Design review of a minibinder against a Bacillaceae phage-related protein

The binder covers a surface of this Bacillaceae phage-related protein where a helical stretch lies beside strands and their adjoining loops. The helical part is mostly nonpolar, with a glutamate near one end, while the strands mix nonpolar and charged side chains.

Target sequence: MPMKIAKLNKRITFQRKTRVQDNEGNWVEGYEDAFTVWGAIEGGGSMRNPEVTIAGALGIRAPRKITIRANKQLSHDMRAICDGRIFNVLDFSYAKNSKSYIEIICDEVGING

Starting binder sequence: SEEEMEDYIDEARFYIALSRKLIRAIREMKGLSPKKAKEFIKMLKEHIKNFEKKIRIFEKILQ

The predicted pose of the binder on its target:
Amino acid sequence: MPMKIAKLNKRITFQRKTRVQDNEGNWVEGYEDAFTVWGAIEGGGSMRNPEVTIAGALGIRAPRKITIRANKQLSHDMRAICDGRIFNVLDFSYAKNSKSYIEIICDEVGING
Amino acid sequence: SEEEMEDYIDEARFYIALSRKLIRAIREMKGLSPKKAKEFIKMLKEHIKNFEKKIRIFEKILQ
């Protein structure tokens, strides 16, 4: 079996910040779709690790990893949307074993526990 | 089993990636005590090392 690659079976939409008009014509901060790709979402598993505790101390409530094929449109001001879940992009880099994939560390928000 | 080893590798890679991001964040953070920062970084580095070692073992078995 070749090197292990996470299954990219989630349809993920990345959005960038923009200004939009509200119902009263005021310009307010919003989001617009930038691109939609297949990806993998990992994290929040059963393993209890101090990394999550340290992340929380640094203000990262629900750390997740998203893996996608390399995409030049990705930027740090984006968020990801998948199946009603919202993920704020924190950092991203090429995967250690391949420049064909990007690993994204993000914080999942809007979780009502 | 192979499935259990593959699941471990996936989760360990997540914690490695998270840990590397956290180390960068701690080094850039204002207001965190130097003692606490050093302690967190030491713990994160040790965990990365342990995860990487176990991944190498499992990958060799799965080959």

All structures and binding effects described here are computer predictions, not measurements.

The binder has 63 residues and meets the target with two helices. On helix 1, F14 rests against target G43, P63, R64 and K65, L18 against target E51 and P63, and L22 against target I54, A55 and L58. On helix 2, F40, M43 and L44 gather around target I54. The variants form a ranked series, with each round compared against the parent, the best design up to that point. Substitutions always refer to the binder.

Round 1. Given R13->S, the binder is predicted to bind the target as before. R13, on helix 1, only grazes target N97, and serine makes similarly faint contact with target K65. Neither side chain seems to contribute much, and the starting design remains the parent.

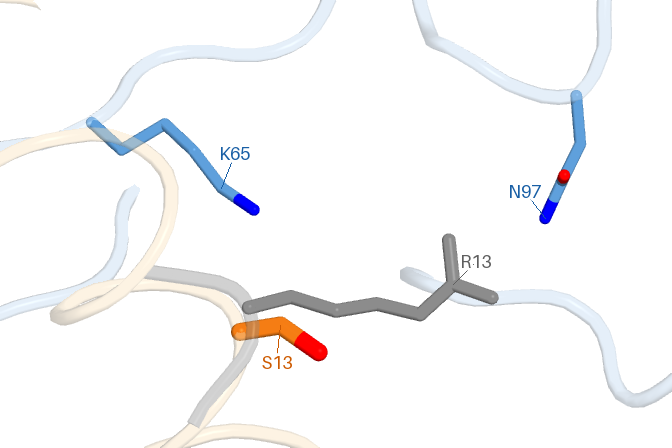
R13->S is shown with the old side chain in gray, the new one in orange, and target K65 and N97 in blue. These views use one predicted model apiece and draw its polar contacts as dashes; the text counts only contacts that most of the models share.

Round 2. With E11->K, the modelled binder grips the target about the same. The helix 1 glutamate skims target S46, whereas lysine lies against target M47. Reversing the charge and adding this contact bring no evident advantage, so E11 stays.

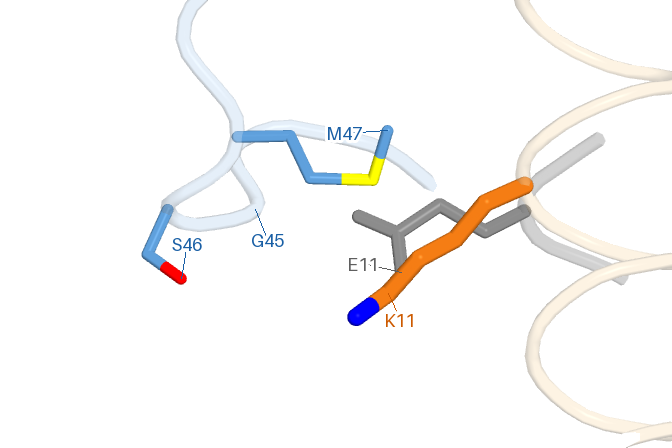
E11->K is shown with target G45, S46 and M47.

Round 3. If the binder is given S19->R and R24->Y, it is expected to bind the target far worse. On the parent's helix 1, S19 brushes target E51 and R24 forms a salt bridge with target D91. The variant cannot be placed reliably, so its contacts are unknown. Crowding at position 19 or loss of the charge pair could contribute, but this round cannot separate them. Neither substitution is kept.

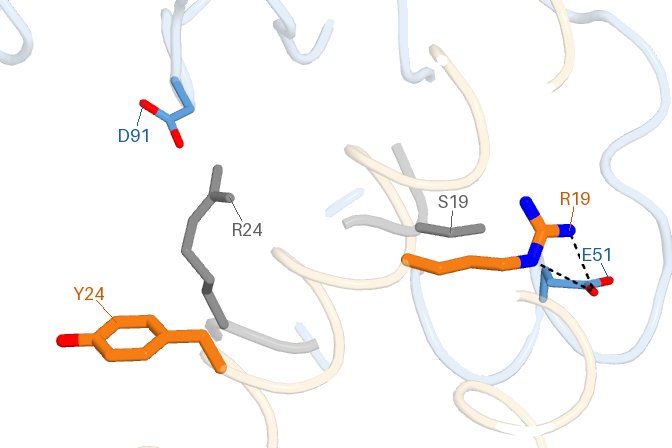
S19->R and R24->Y are shown with target E51 and D91.

Round 4. The L18->H variant is predicted to show much weaker binding than the parent. L18 sits midway along helix 1, against target E51 and P63, and the variant has no dependable bound arrangement. A flat, polar ring is probably a poor match for the space that leucine fills between proline and the carbon stem of glutamate. L18 is retained.

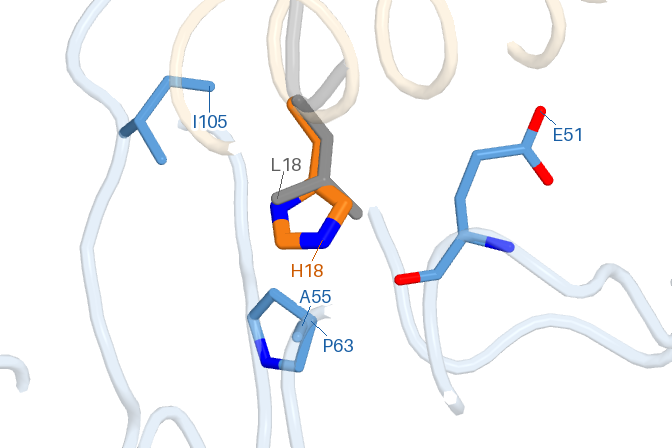
L18->H, with the variant laid onto the parent's pose, is shown with target E51, A55, P63 and I105.

Round 5. Computationally, the binder carrying D10->N and F14->Y binds less well than the parent. On helix 1, D10 lightly touches target K4, while F14 nestles among target G43, P63, R64 and K65. The variant's placement is uncertain. Asparagine removes a negative charge near a lysine, and tyrosine adds a hydroxyl that may lack room or a partner. Either could be responsible, and both are dropped.

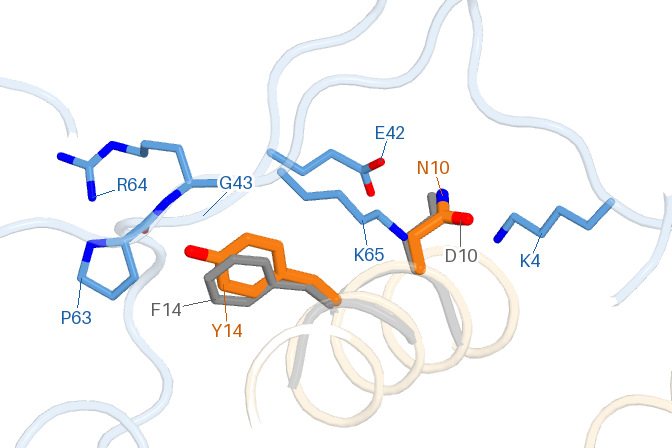
D10->N and F14->Y, with the variant laid onto the parent's pose, are shown with target K4, E42, G43, P63, R64 and K65.

Round 6. With L22->W, the binder appears in the model to bind far less tightly. The helix 1 leucine fits against I54, A55 and L58 on the target helix, but no trustworthy complex emerges with tryptophan. Both side chains are hydrophobic, which points to size or shape as the likely problem. The parent keeps L22.

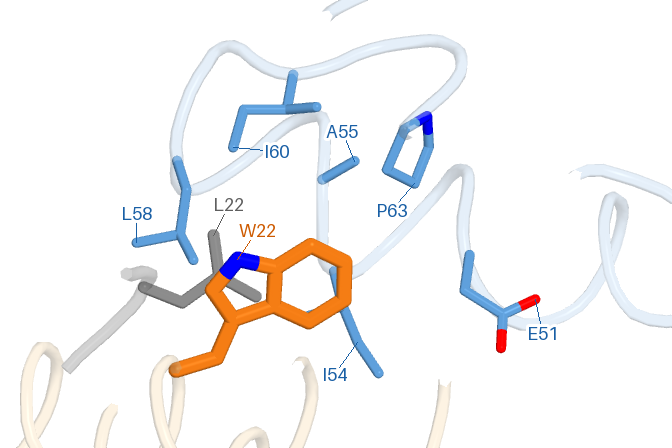
L22->W is shown with target E51, I54, A55, L58, I60 and P63.

Round 7. Given K21->V, the binder is now predicted to bind the target more readily. K21, on helix 1, lies across target L90, D91 and I105 and hydrogen-bonds to the backbone of L90. Valine gives up that bond and keeps the packing against I105. A compact nonpolar group may suit this isoleucine better than a flexible, charged chain that is costly to immobilize and shield from water. This variant becomes the parent.

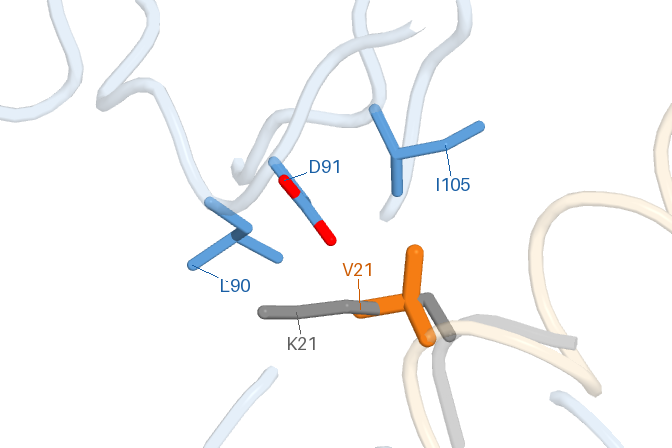
K21->V is shown with target L90, D91 and I105.

Round 8. The A17->S variant is expected to show binding on par with the parent. At this helix 1 position, alanine and serine both sit against target I105. The added hydroxyl seems tolerated without offering anything useful, and the substitution is not carried forward.

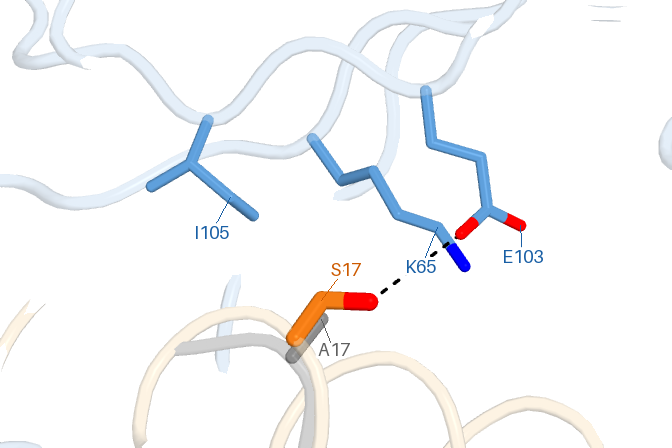
A17->S is shown with target K65, E103 and I105.

Round 9. If the binder is given R24->N, it is predicted to bind the target no differently. The salt bridge from helix 1 to target D91 gives way to a glancing touch by the shorter, neutral asparagine. That charge pair therefore seems dispensable in this parent, perhaps because water competes well for both partners. With nothing gained, R24 stays.

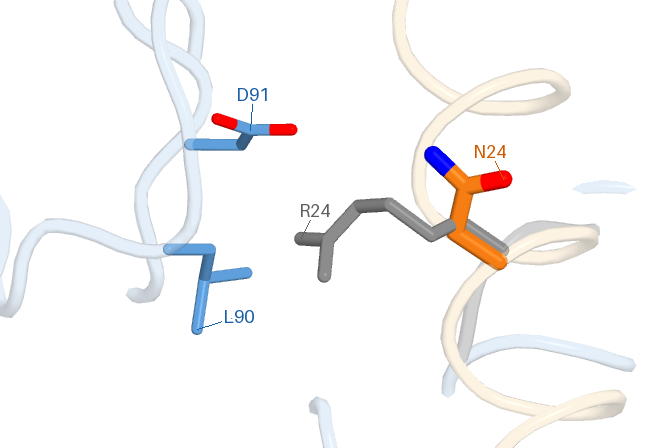
R24->N is shown with target L90 and D91.

Round 10. The L44->M variant is expected to show weaker binding than the parent. L44, on helix 2, presses against target I54, whereas methionine finds no consistent partner on the target. Binder F40 also loses its packing with target I54, as does binder Y15 with target E51, although binder L18 gains target V52. The branched leucine probably seats this region better than the more flexible methionine, and it is kept.

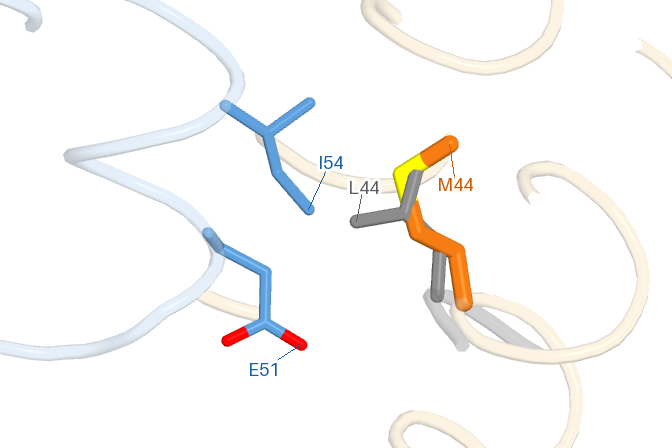
L44->M is shown with target E51 and I54.

Round 11. Computationally, the binder carrying F14->L and S19->M binds much less favorably than the parent. These helix 1 substitutions remove the aromatic ring lying against target G43, P63, R64 and K65 and enlarge the small residue beside target E51. The modelled complex is too uncertain to assign new contacts. Lost packing and added crowding are both plausible, and the parent is unchanged.

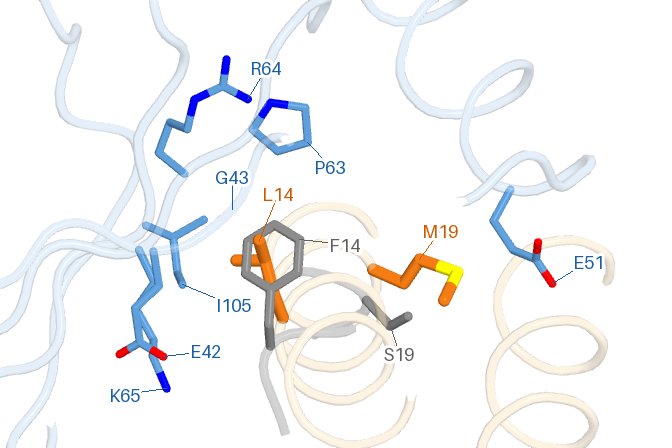
F14->L and S19->M are shown with target E42, G43, E51, P63, R64, K65 and I105.

Round 12. With A25->I, the binder appears in the prediction to bind the target more tightly. A25, late in helix 1, has no stable target contact, and isoleucine just reaches I60 in a target loop. It may extend the nonpolar face of the helix, though so light a touch does not fully explain the gain. The substitution joins V21 in the new parent.

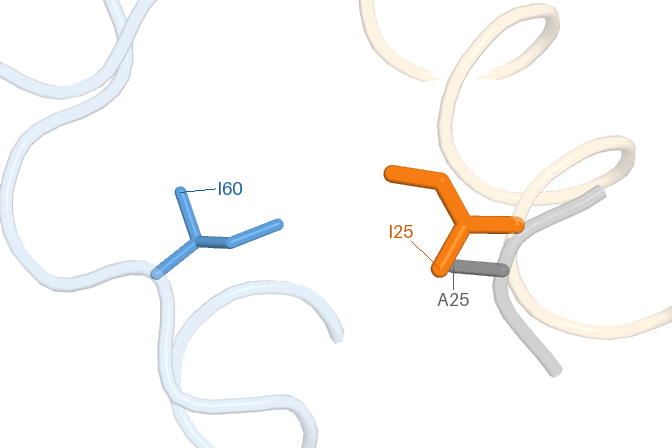
A25->I is shown with target I60.

Round 13. Given A17->T and F51->R, the binder is predicted to bind the target more readily. Threonine on helix 1 keeps the contact with target I105 and adds target K65. On helix 2, F51 only skims target N49 and E51, while arginine hydrogen-bonds to N49 and lies along E51, forming a salt bridge with it. Binder H47 loses its own hydrogen bond to target E51. Arginine looks well matched to this polar, acidic spot, but the gain belongs to the pair, and both pass into the parent.

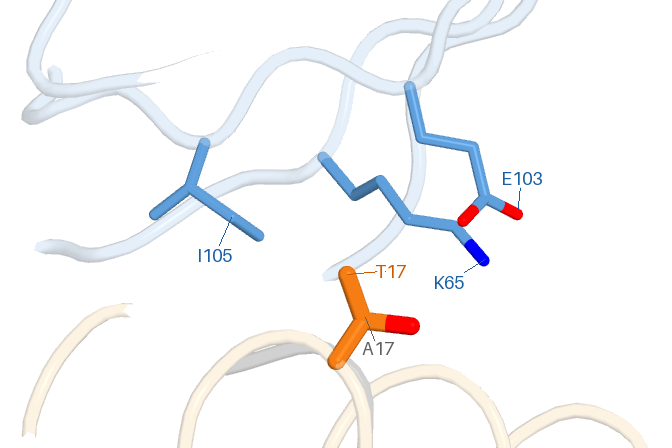
A17->T is shown with target K65, E103 and I105.

Round 14. With H47->S, the binder's computed grip on the target is about the same. H47, on helix 2, leans on target P50 and E51, and serine trades that packing for a hydrogen bond to E51. Binder L44 gains contact with target E51, while binder L22 loses target L58. These changes may offset one another, and H47 remains.

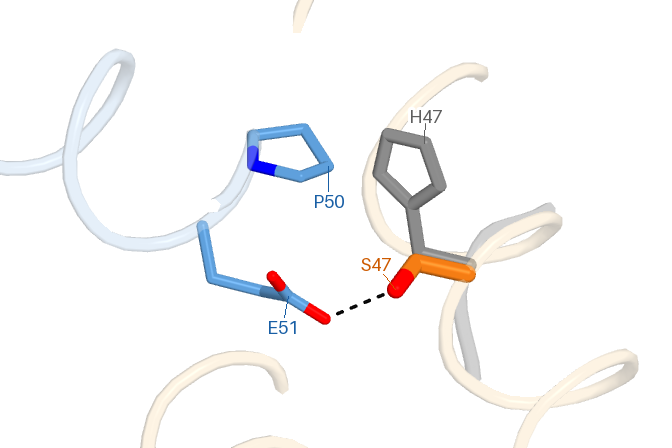
H47->S is shown with target P50 and E51.

Round 15. If the binder is given R51->Y, it is expected to bind the target worse. Tyrosine preserves the hydrogen bond from helix 2 to target N49 but loses both the packing and the salt bridge with target E51. Binder H47 regains its hydrogen bond to that glutamate, and binder L22 loses target L58. Since neither phenylalanine nor tyrosine engages target E51 closely, arginine's charge and reach probably matter. R51 is retained.

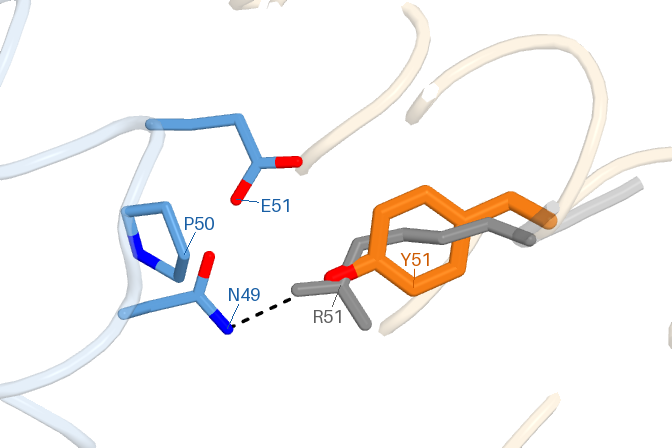
R51->Y is shown with target N49, P50 and E51.

Round 16. The variant with F14->L and H47->T is predicted to show far weaker binding than the parent. Leucine on helix 1 keeps target K65 and picks up E42 but leaves G43, P63 and R64. Threonine on helix 2 keeps target P50 and loses E51. Nearby, binder Y15 loses its hydrogen bond to target N49, binder T17 leaves target I105, binder L18 trades target E51 for R64, and binder S19 engages target E51. This suggests that helix 1 shifts. The tolerance for serine at position 47 makes F14->L the likelier cause, though it is never tested alone. Neither substitution is kept.

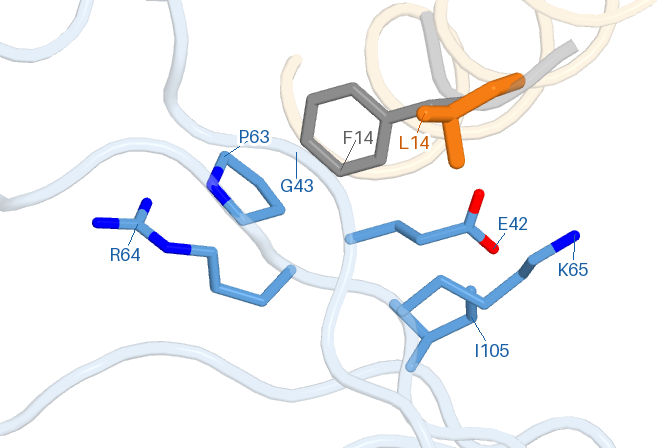
F14->L is shown with target E42, G43, P63, R64, K65 and I105.

The best design overall is the parent from round 13, which carries A17->T, K21->V, A25->I and F51->R. It is predicted to bind far better than the starting design, and its interface is modelled with confidence.

Final binder sequence: SEEEMEDYIDEARFYITLSRVLIRIIREMKGLSPKKAKEFIKMLKEHIKNREKKIRIFEKILQ

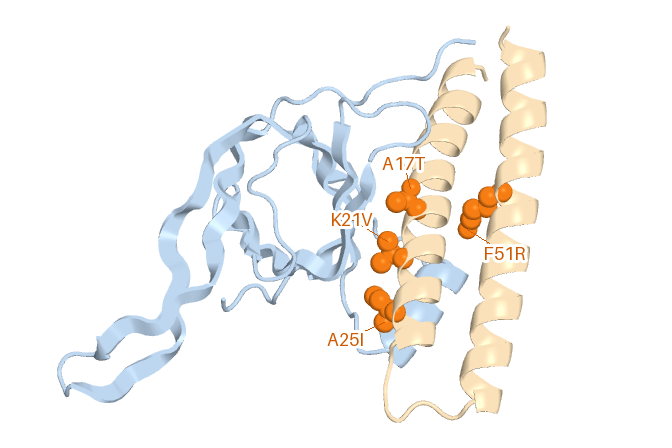
The whole final complex is shown with the target in pale blue, the binder in pale orange, and the side chains that differ from the start as orange spheres.

The predictions favor a closely fitted nonpolar core on binder helix 1. Leucine suits position 18, against target E51, P63 and I105, and position 22, against target A55 and L58. A polar ring at the first or a bulky one at the second carries a large predicted cost. F14 is the safest choice against target G43, P63, R64 and K65, and S19 is best left small, although both conclusions rest on paired substitutions. Beside this core, the models prefer valine to lysine at binder position 21, over target I105, and isoleucine to alanine at position 25, near target I60. Binder position 17 accepts small side chains, with no separate benefit established for threonine.

On binder helix 2, the predictions favor leucine over methionine at position 44, which covers target I54 together with binder F40 and M43. They also favor arginine over tyrosine at position 51, where it engages both target N49 and E51. Binder positions 11, 13, 24 and 47 each tolerate the one substitution tried there alone, so even a salt bridge can add little to predicted binding. The favored binder keeps its core free of extra bulk and polarity, borders it with branched nonpolar side chains, and offers a positive charge to target E51 from helix 2.